Client: Which surface of the target does this binder cover?

Consultant: A lysine-rich helix near the C-terminus of aspartate kinase from Flavobacteriales, plus the N-terminal strand and adjoining loops. All structures and binding effects here are computed, not measured.

Client: The target sequence is: MDQKTITLNKGEYVFCSIKDINDINMIDIVSSFKESEGYSIIISKEEAIKNSLHFYFVSAWITLEINSSLDSIGLTSAFSKELTEAGISCNVLAGYHHDHIFVPYHKKAKAMKILGDLFTSKK

The starting minibinder, our initial reference, is: SREEYERARRIGYREAMAVAEGKKDMRAVVKKYVKDELGGLVLFQMLIRVAESDAEVDRVDLVYEEVLQ

Predicted starting complex, target first:
């Protein structure tokens, strides 16, 4: 099936900085990125609160179901540009299989509409 | 499972179209399907997909917020 879709993942997600990756159960970590200050992690809001982690804002997690990396050249840039032009900040994470976009949680419906319309027009 | 996901998509699209056509009440449909986590999430996506205005998109978001509260 040649399907290019977007998926809104369940839940609320936050960005935290931690010094030791072993302080958080790995199964709860959505993403980790090693920085000079420690680890930048993405984790559910619920788990962040349980672990007394500090965060500034709450995000929704959107997965782009793109079929190949060559098809994704320029698509993620176009998606982030459209969101930005609509006043929606976003954080892009490149995964092995898919790209992911994190937007302010209260903007999830609008972000899903914008991204969904872009998929339809890019057929 | 994939079969469950595809069924949720078919149901969600049918219900979302019925809401968009004025045949069903959005709040009632949302209340029915959010009891199933997968069904509620897929219905959200379908309601957004069929929405024709920013106001309709905002209403979907508001209805979900109120129902899940």
């Amino acid at each position: 099936m040649d399907q290019k879709t977007i998926t809104l993942n369940k839940g609320e997600y936050v960005f935290c900085s931690i010094k030791d990756i072993n302080d958080i159960n790995m199964i709860d970590i959505v993403s980790s990125f090693k920085e000079s200050e420690g680890y930048s992690i993405i984790i559910s809001k619920e788990e962040a609160i349980k672990n007394s982690l500090h965060f500034y804002f709450v995000s929704a997690w959107i997965t782009l179901e793109i079929n190949s990396s060559l098809d994704s050249i320029g698509l993620t840039s176009a998606f982030s540009k459209e969101l930005t032009e609509a006043g929606i900040s976003c954080n892009v994470l490149a995964g092995y299989h898919h790209d992911h976009i994190f937007v302010p949680y209260h903007k999830k419906a609008k972000a899903m509409k914008i991204l969904g319309d872009l998929f339809t027009s890019k057929k | 499972s994939r079969e469950e996901y595809e069924r949720a998509r078919r149901i969600g699209y049918r219900e979302a179209m019925a809401v968009a056509e004025g045949k069903k009440d959005m709040r009632a449909v949302v209340k029915k399907y959010v009891k199933d986590e997968l069904g509620g999430l897929v219905l959200f996506q379908m309601l957004i997909r069929v929405a024709e205005s920013d106001a309709e998109v905002d209403r979907v978001d508001l209805v979900y917020e109120e129902v899940l509260q």

Binder L41 rests against target K10, while binder D61 salt-bridges to target K108 and touches A109. How would affinity compare with L41Q+D61A?

Consultant: Predicted affinity is far lower, with no reliable pose. Alanine cannot keep the salt bridge, but either change could be responsible.

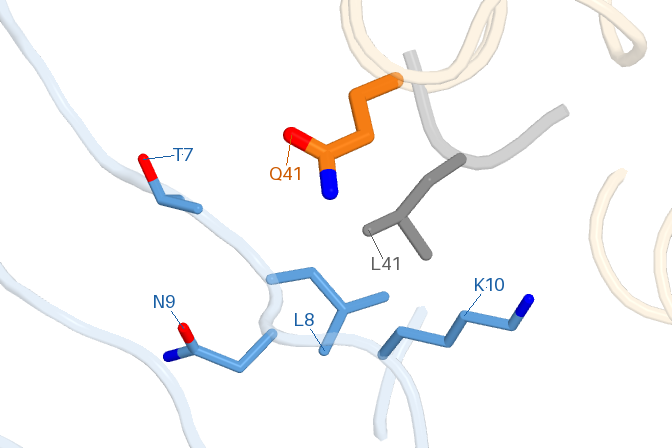
L41Q near target L8 and K10, with the old side chain gray, the new orange and target residues blue. The close-ups each come from a single predicted structure, whose polar contacts are dashed; the text follows the consensus of the predictions, so the two can differ.

Client: Binder R2 has no lasting contact, and R9 grazes target Q3. What does R2T+R9H do to the strength of the complex?

Consultant: Nothing notable is predicted, so the reference stays. Binder H9 and R49 engage target D2, and binder E6 meets target M1, but these terminal contacts apparently add little.

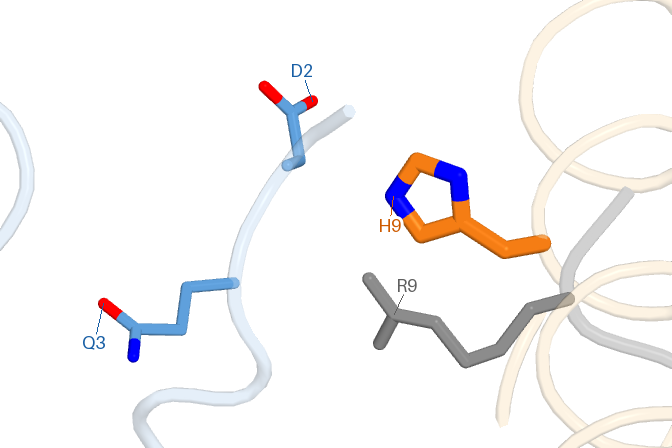
R9H beside target D2 and Q3.

Client: Binder A51 makes a backbone hydrogen bond to target K113, and V57 nestles against target A109 and K113. How is binding affected by A51D+V57F?

Consultant: Very negatively in the prediction, which finds no dependable pose. Phenylalanine may crowd the target helix, or aspartate may disturb the binder's loop.

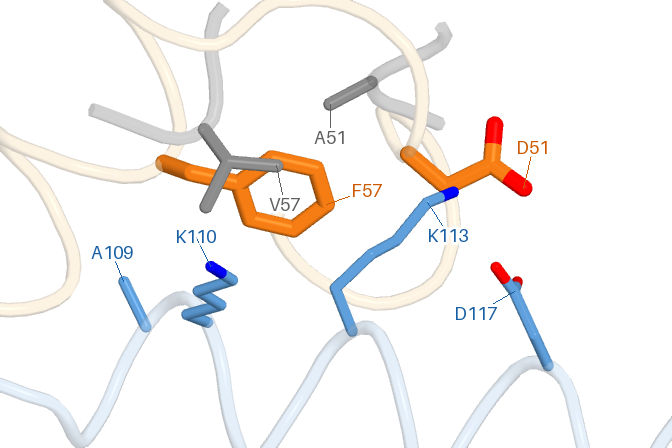
A51D+V57F on the reference pose, near target A109, K110 and K113.

Client: Binder F44 lies against target L8, K108 and A109, R49's backbone bonds to target K113, and V57 adjoins that helix. Does F44W+R49Q+V57L favour binding?

Consultant: It is predicted to disfavour it strongly, leaving the placement uncertain. Enlarging two interface hydrophobes may spoil the fit, though no change is isolated.

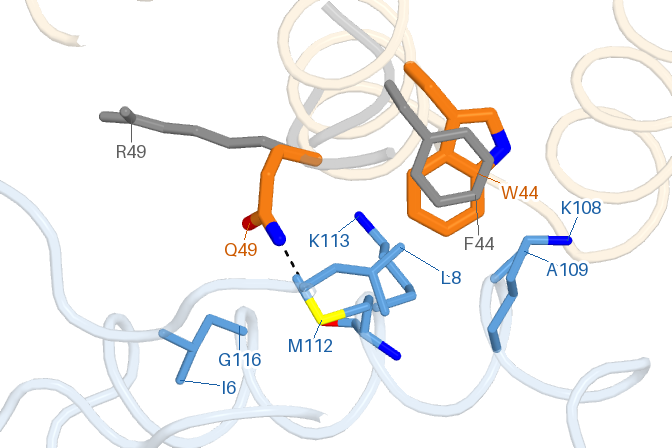
F44W+R49Q near target L8, A109 and K113.

Client: Binder R2 is free of the target, and D61 pairs with target K108. Where would R2Y+D61Y put affinity?

Consultant: Far below the reference, as modelled, without a settled pose. Position 2 tolerated threonine, so I suspect replacing D61's charge with a bulky ring.

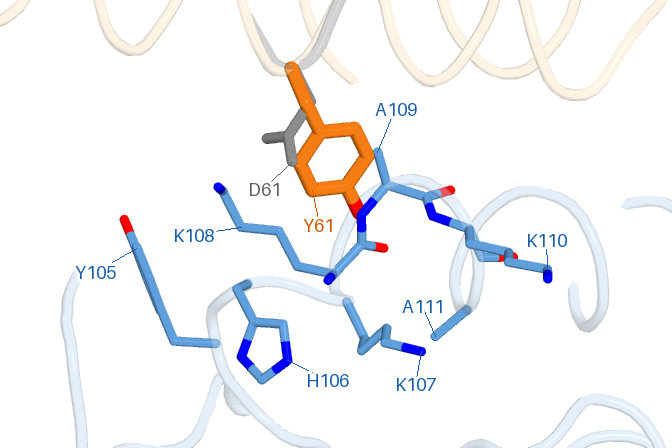
D61Y on the reference pose, near target K108 and A109.

Client: Binder E37 salt-bridges to target K10. Binder Q45 hydrogen-bonds to the backbone of target I6 and L8 and touches M112. What does E37L+Q45L do to the complex?

Consultant: It weakens it greatly in the prediction, and no convincing pose emerges. Leucine can supply neither polar interaction, which probably matters because a covered strand edge needs hydrogen-bond partners.

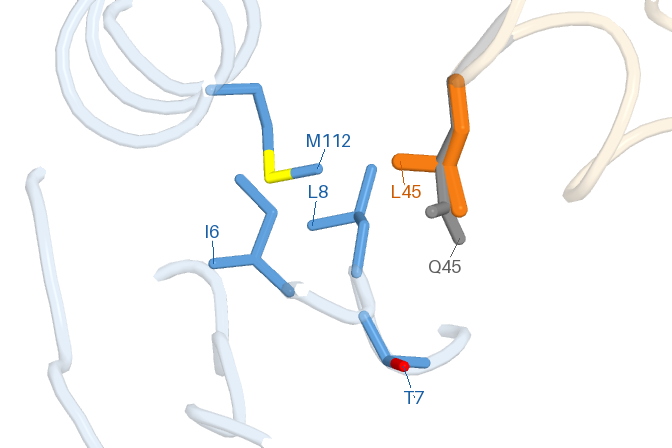
Q45L on the reference pose, near target I6, L8 and M112.

Client: Binder Y5 brushes target T7, and L41 leans on target K10. How does binding respond to Y5E+L41H?

Consultant: Positively, by prediction, and this becomes the reference. E5 salt-bridges to target K4, while H41 keeps the K10 contact and adds packing and a hydrogen bond to target L8's backbone. Either change could supply the gain.

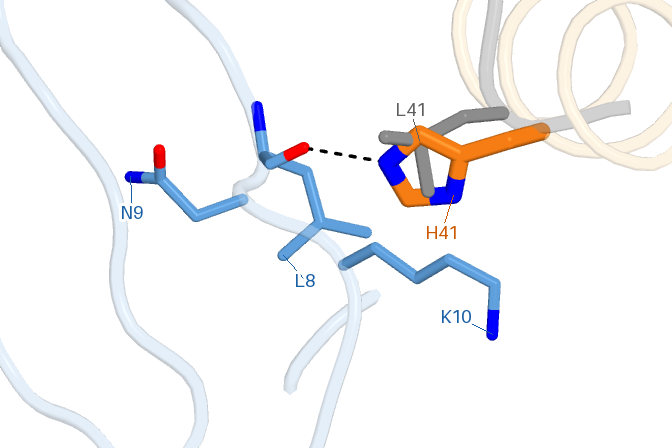
L41H beside target L8, N9 and K10.

Client: Binder M26, K35 and V60 make no steady target contact. Is M26L+K35G+V60I favourable?

Consultant: It is predicted to favour binding, and all three carry forward. The new residues also stay off the target, so contacts don't explain it.

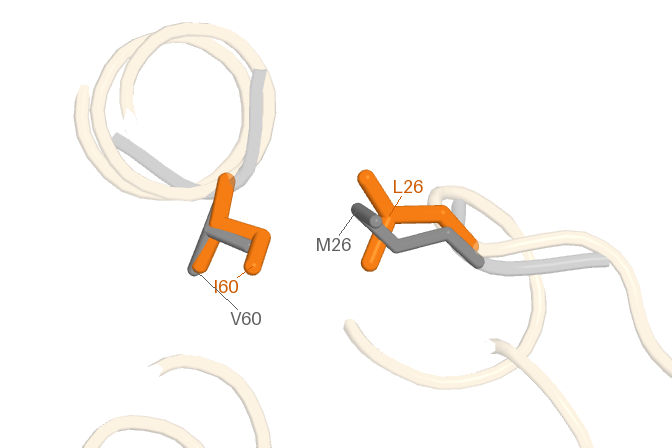
M26L+V60I, with no target residue close enough to draw.

Client: Binder G40 and L62 also lack stable contacts. How would affinity compare with G40F+L62R?

Consultant: Predicted affinity is higher, and both join the reference. Neither engages the target. Replacing glycine might steady the binder's helix, but that is conjecture.

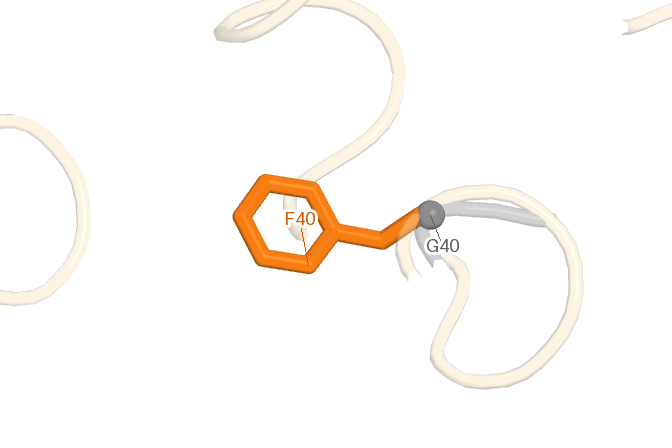
G40F, with no target residue nearby.

Client: Binder E37 pairs with target K10, and F44 sits among target L8, K108 and A109. What does E37D+F44R do to the complex's strength?

Consultant: It is expected to weaken it sharply, with no trustworthy pose. Aspartate has less reach, and arginine brings positive charge to a hydrophobic patch flanked by lysines. Either could hurt.

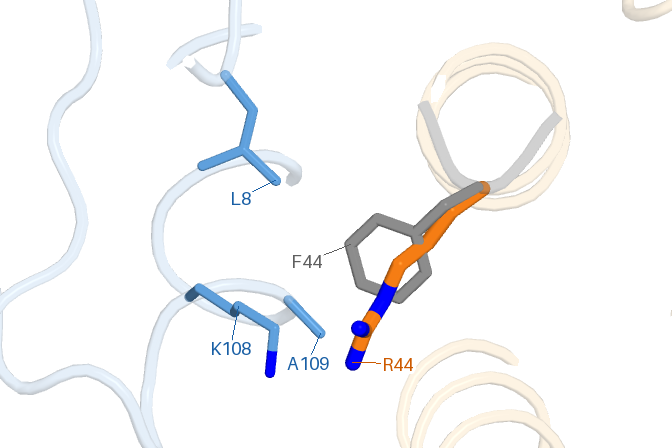
F44R on the reference pose, near target L8, K108 and A109.

Client: Binder R49 now salt-bridges to target D2, besides its backbone bond to target K113. Binder Y64 has no regular contact. How is binding affected by R49L+Y64F?

Consultant: Very negatively, according to the prediction, and the pose is unresolved. Leucine cannot pair with D2, though Y64F may contribute.

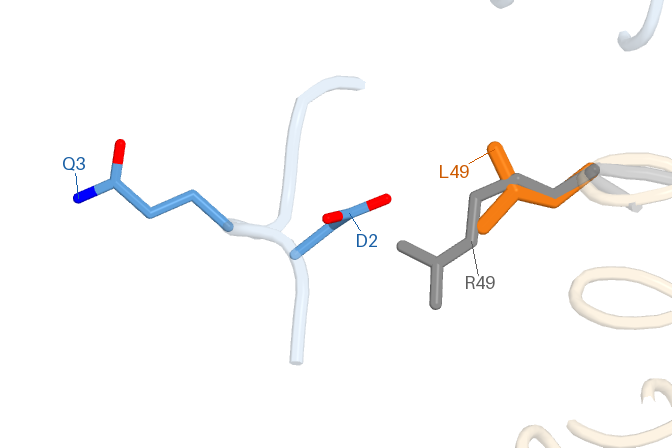
R49L on the reference pose, near target D2 and Q3.

Client: Binder I11 and K31 hold no steady contact. Does I11E+K31E favour or disfavour binding?

Consultant: Neither, in the prediction, and the reference stands. Neither glutamate engages the target, suggesting that negative charge alone achieves little.

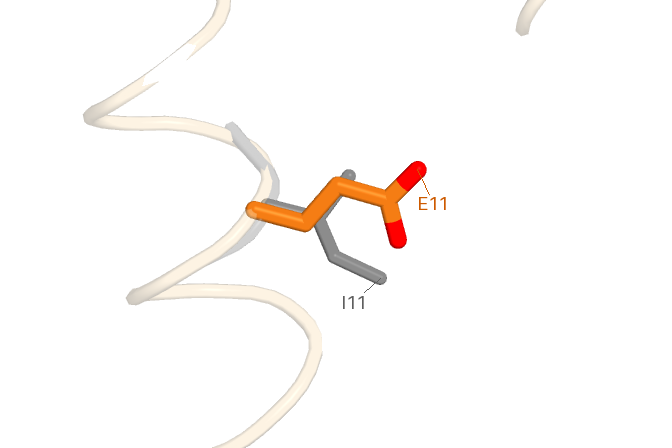
I11E, with no target residue in range.

Client: Binder Q45 bonds to target L8's backbone and touches L8 and M112. Binder I48 lies across target A109, M112 and K113. What affinity would Q45V+I48V have?

Consultant: A far lower predicted affinity. V48 keeps its partners, but V45 loses the hydrogen bond and only grazes M112, and the binder's first helix loses target M1 and K4. Position 45 is the likelier cause, though it isn't isolated.

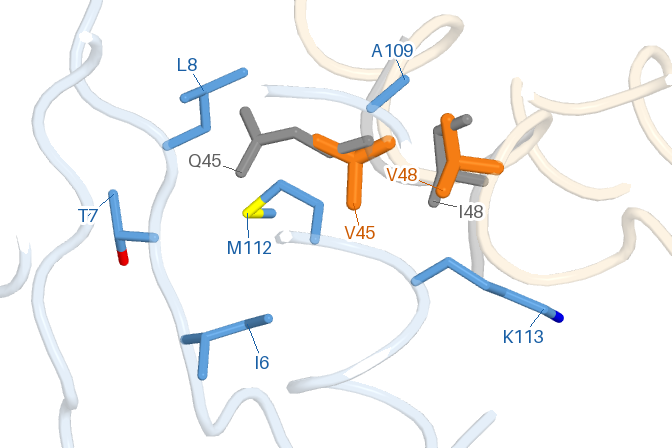
Q45V+I48V near target L8, A109, M112 and K113.

Client: With binder Q45 at the target strand, I48 on the target helix and D61 paired with target K108, what does Q45Y+I48L+D61Q do to the complex?

Consultant: It weakens it severely, as computed, leaving no credible pose. Strand bonding, helix packing and charge pairing may all suffer.

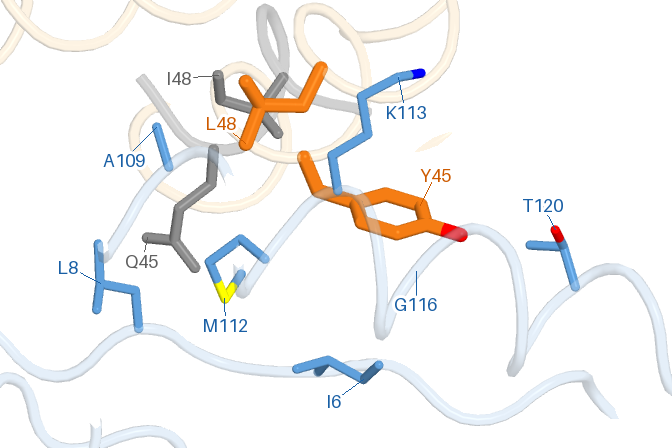
Q45Y+I48L near target L8, M112 and K113.

Client: Binder E3 has no persistent contact, and R49 pairs with target D2. How is binding affected by E3A+R49L?

Consultant: Negatively, by prediction. L49 keeps its backbone bond to target K113, but the D2 salt bridge goes, as does binder I48's backbone bond to K113. Those losses plausibly explain it.

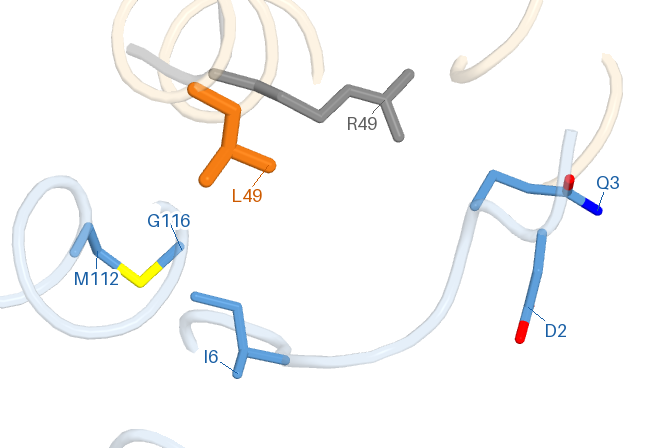
R49L near target D2, I6 and M112.

Client: Binder L68 makes no lasting contact, while R49 holds target D2 and K113. Does R49L+L68E favour binding?

Consultant: It is predicted to disfavour it. L49 touches target I6, yet the same two bonds disappear. Three different pairings with R49L all fare worse, which points to that change, although the salt bridge appeared earlier without a clear benefit.

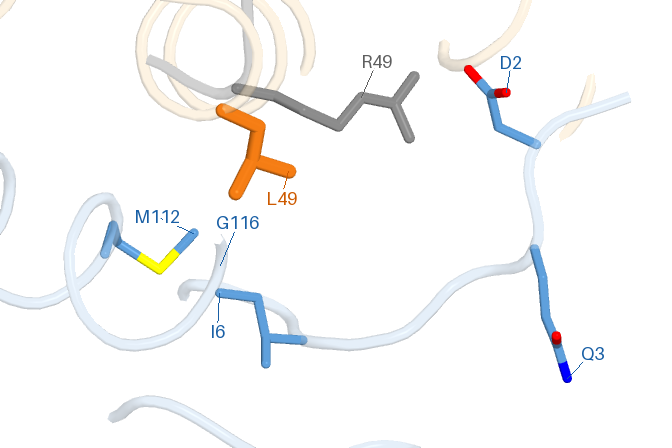
R49L with target D2, Q3 and I6.

Client: Which design comes out best?

Consultant: The one carrying Y5E+M26L+K35G+G40F+L41H+V60I+L62R, which has a confidently modelled interface and far better predicted binding than the start.

Its sequence is: SREEEERARRIGYREAMAVAEGKKDLRAVVKKYVGDELGFHVLFQMLIRVAESDAEVDRIDRVYEEVLQ

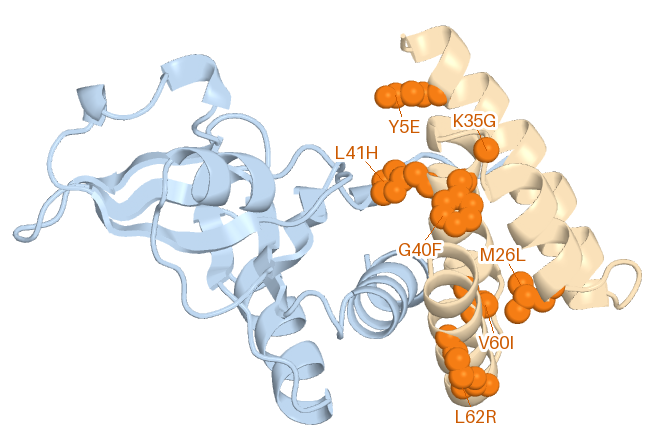
The final complex, target pale blue and binder pale orange, with changed side chains as orange spheres.

Client: So what does this target want from a binder?

Consultant: The predictions favor a closely fitted hydrophobic centre: binder F44, I48 and V57 against target L8 and the helix around A109, M112 and K113. They favor hydrogen-bonding side chains, binder H41 and Q45, along the target strand, and binder backbone at 48, 49 and 51 bonding to target K113.

Around that, they favor charges placed opposite a partner: binder E5, E37, D58 and D61 meet target K4, K10, K110 and K108 respectively, and binder R49 meets target D2. They suggest avoiding resized or charged residues in the centre, hydrophobic replacements at binder 45 or 49, and loss of the acids at 37 and 61. Since the changes come in groups, these preferences remain inferences.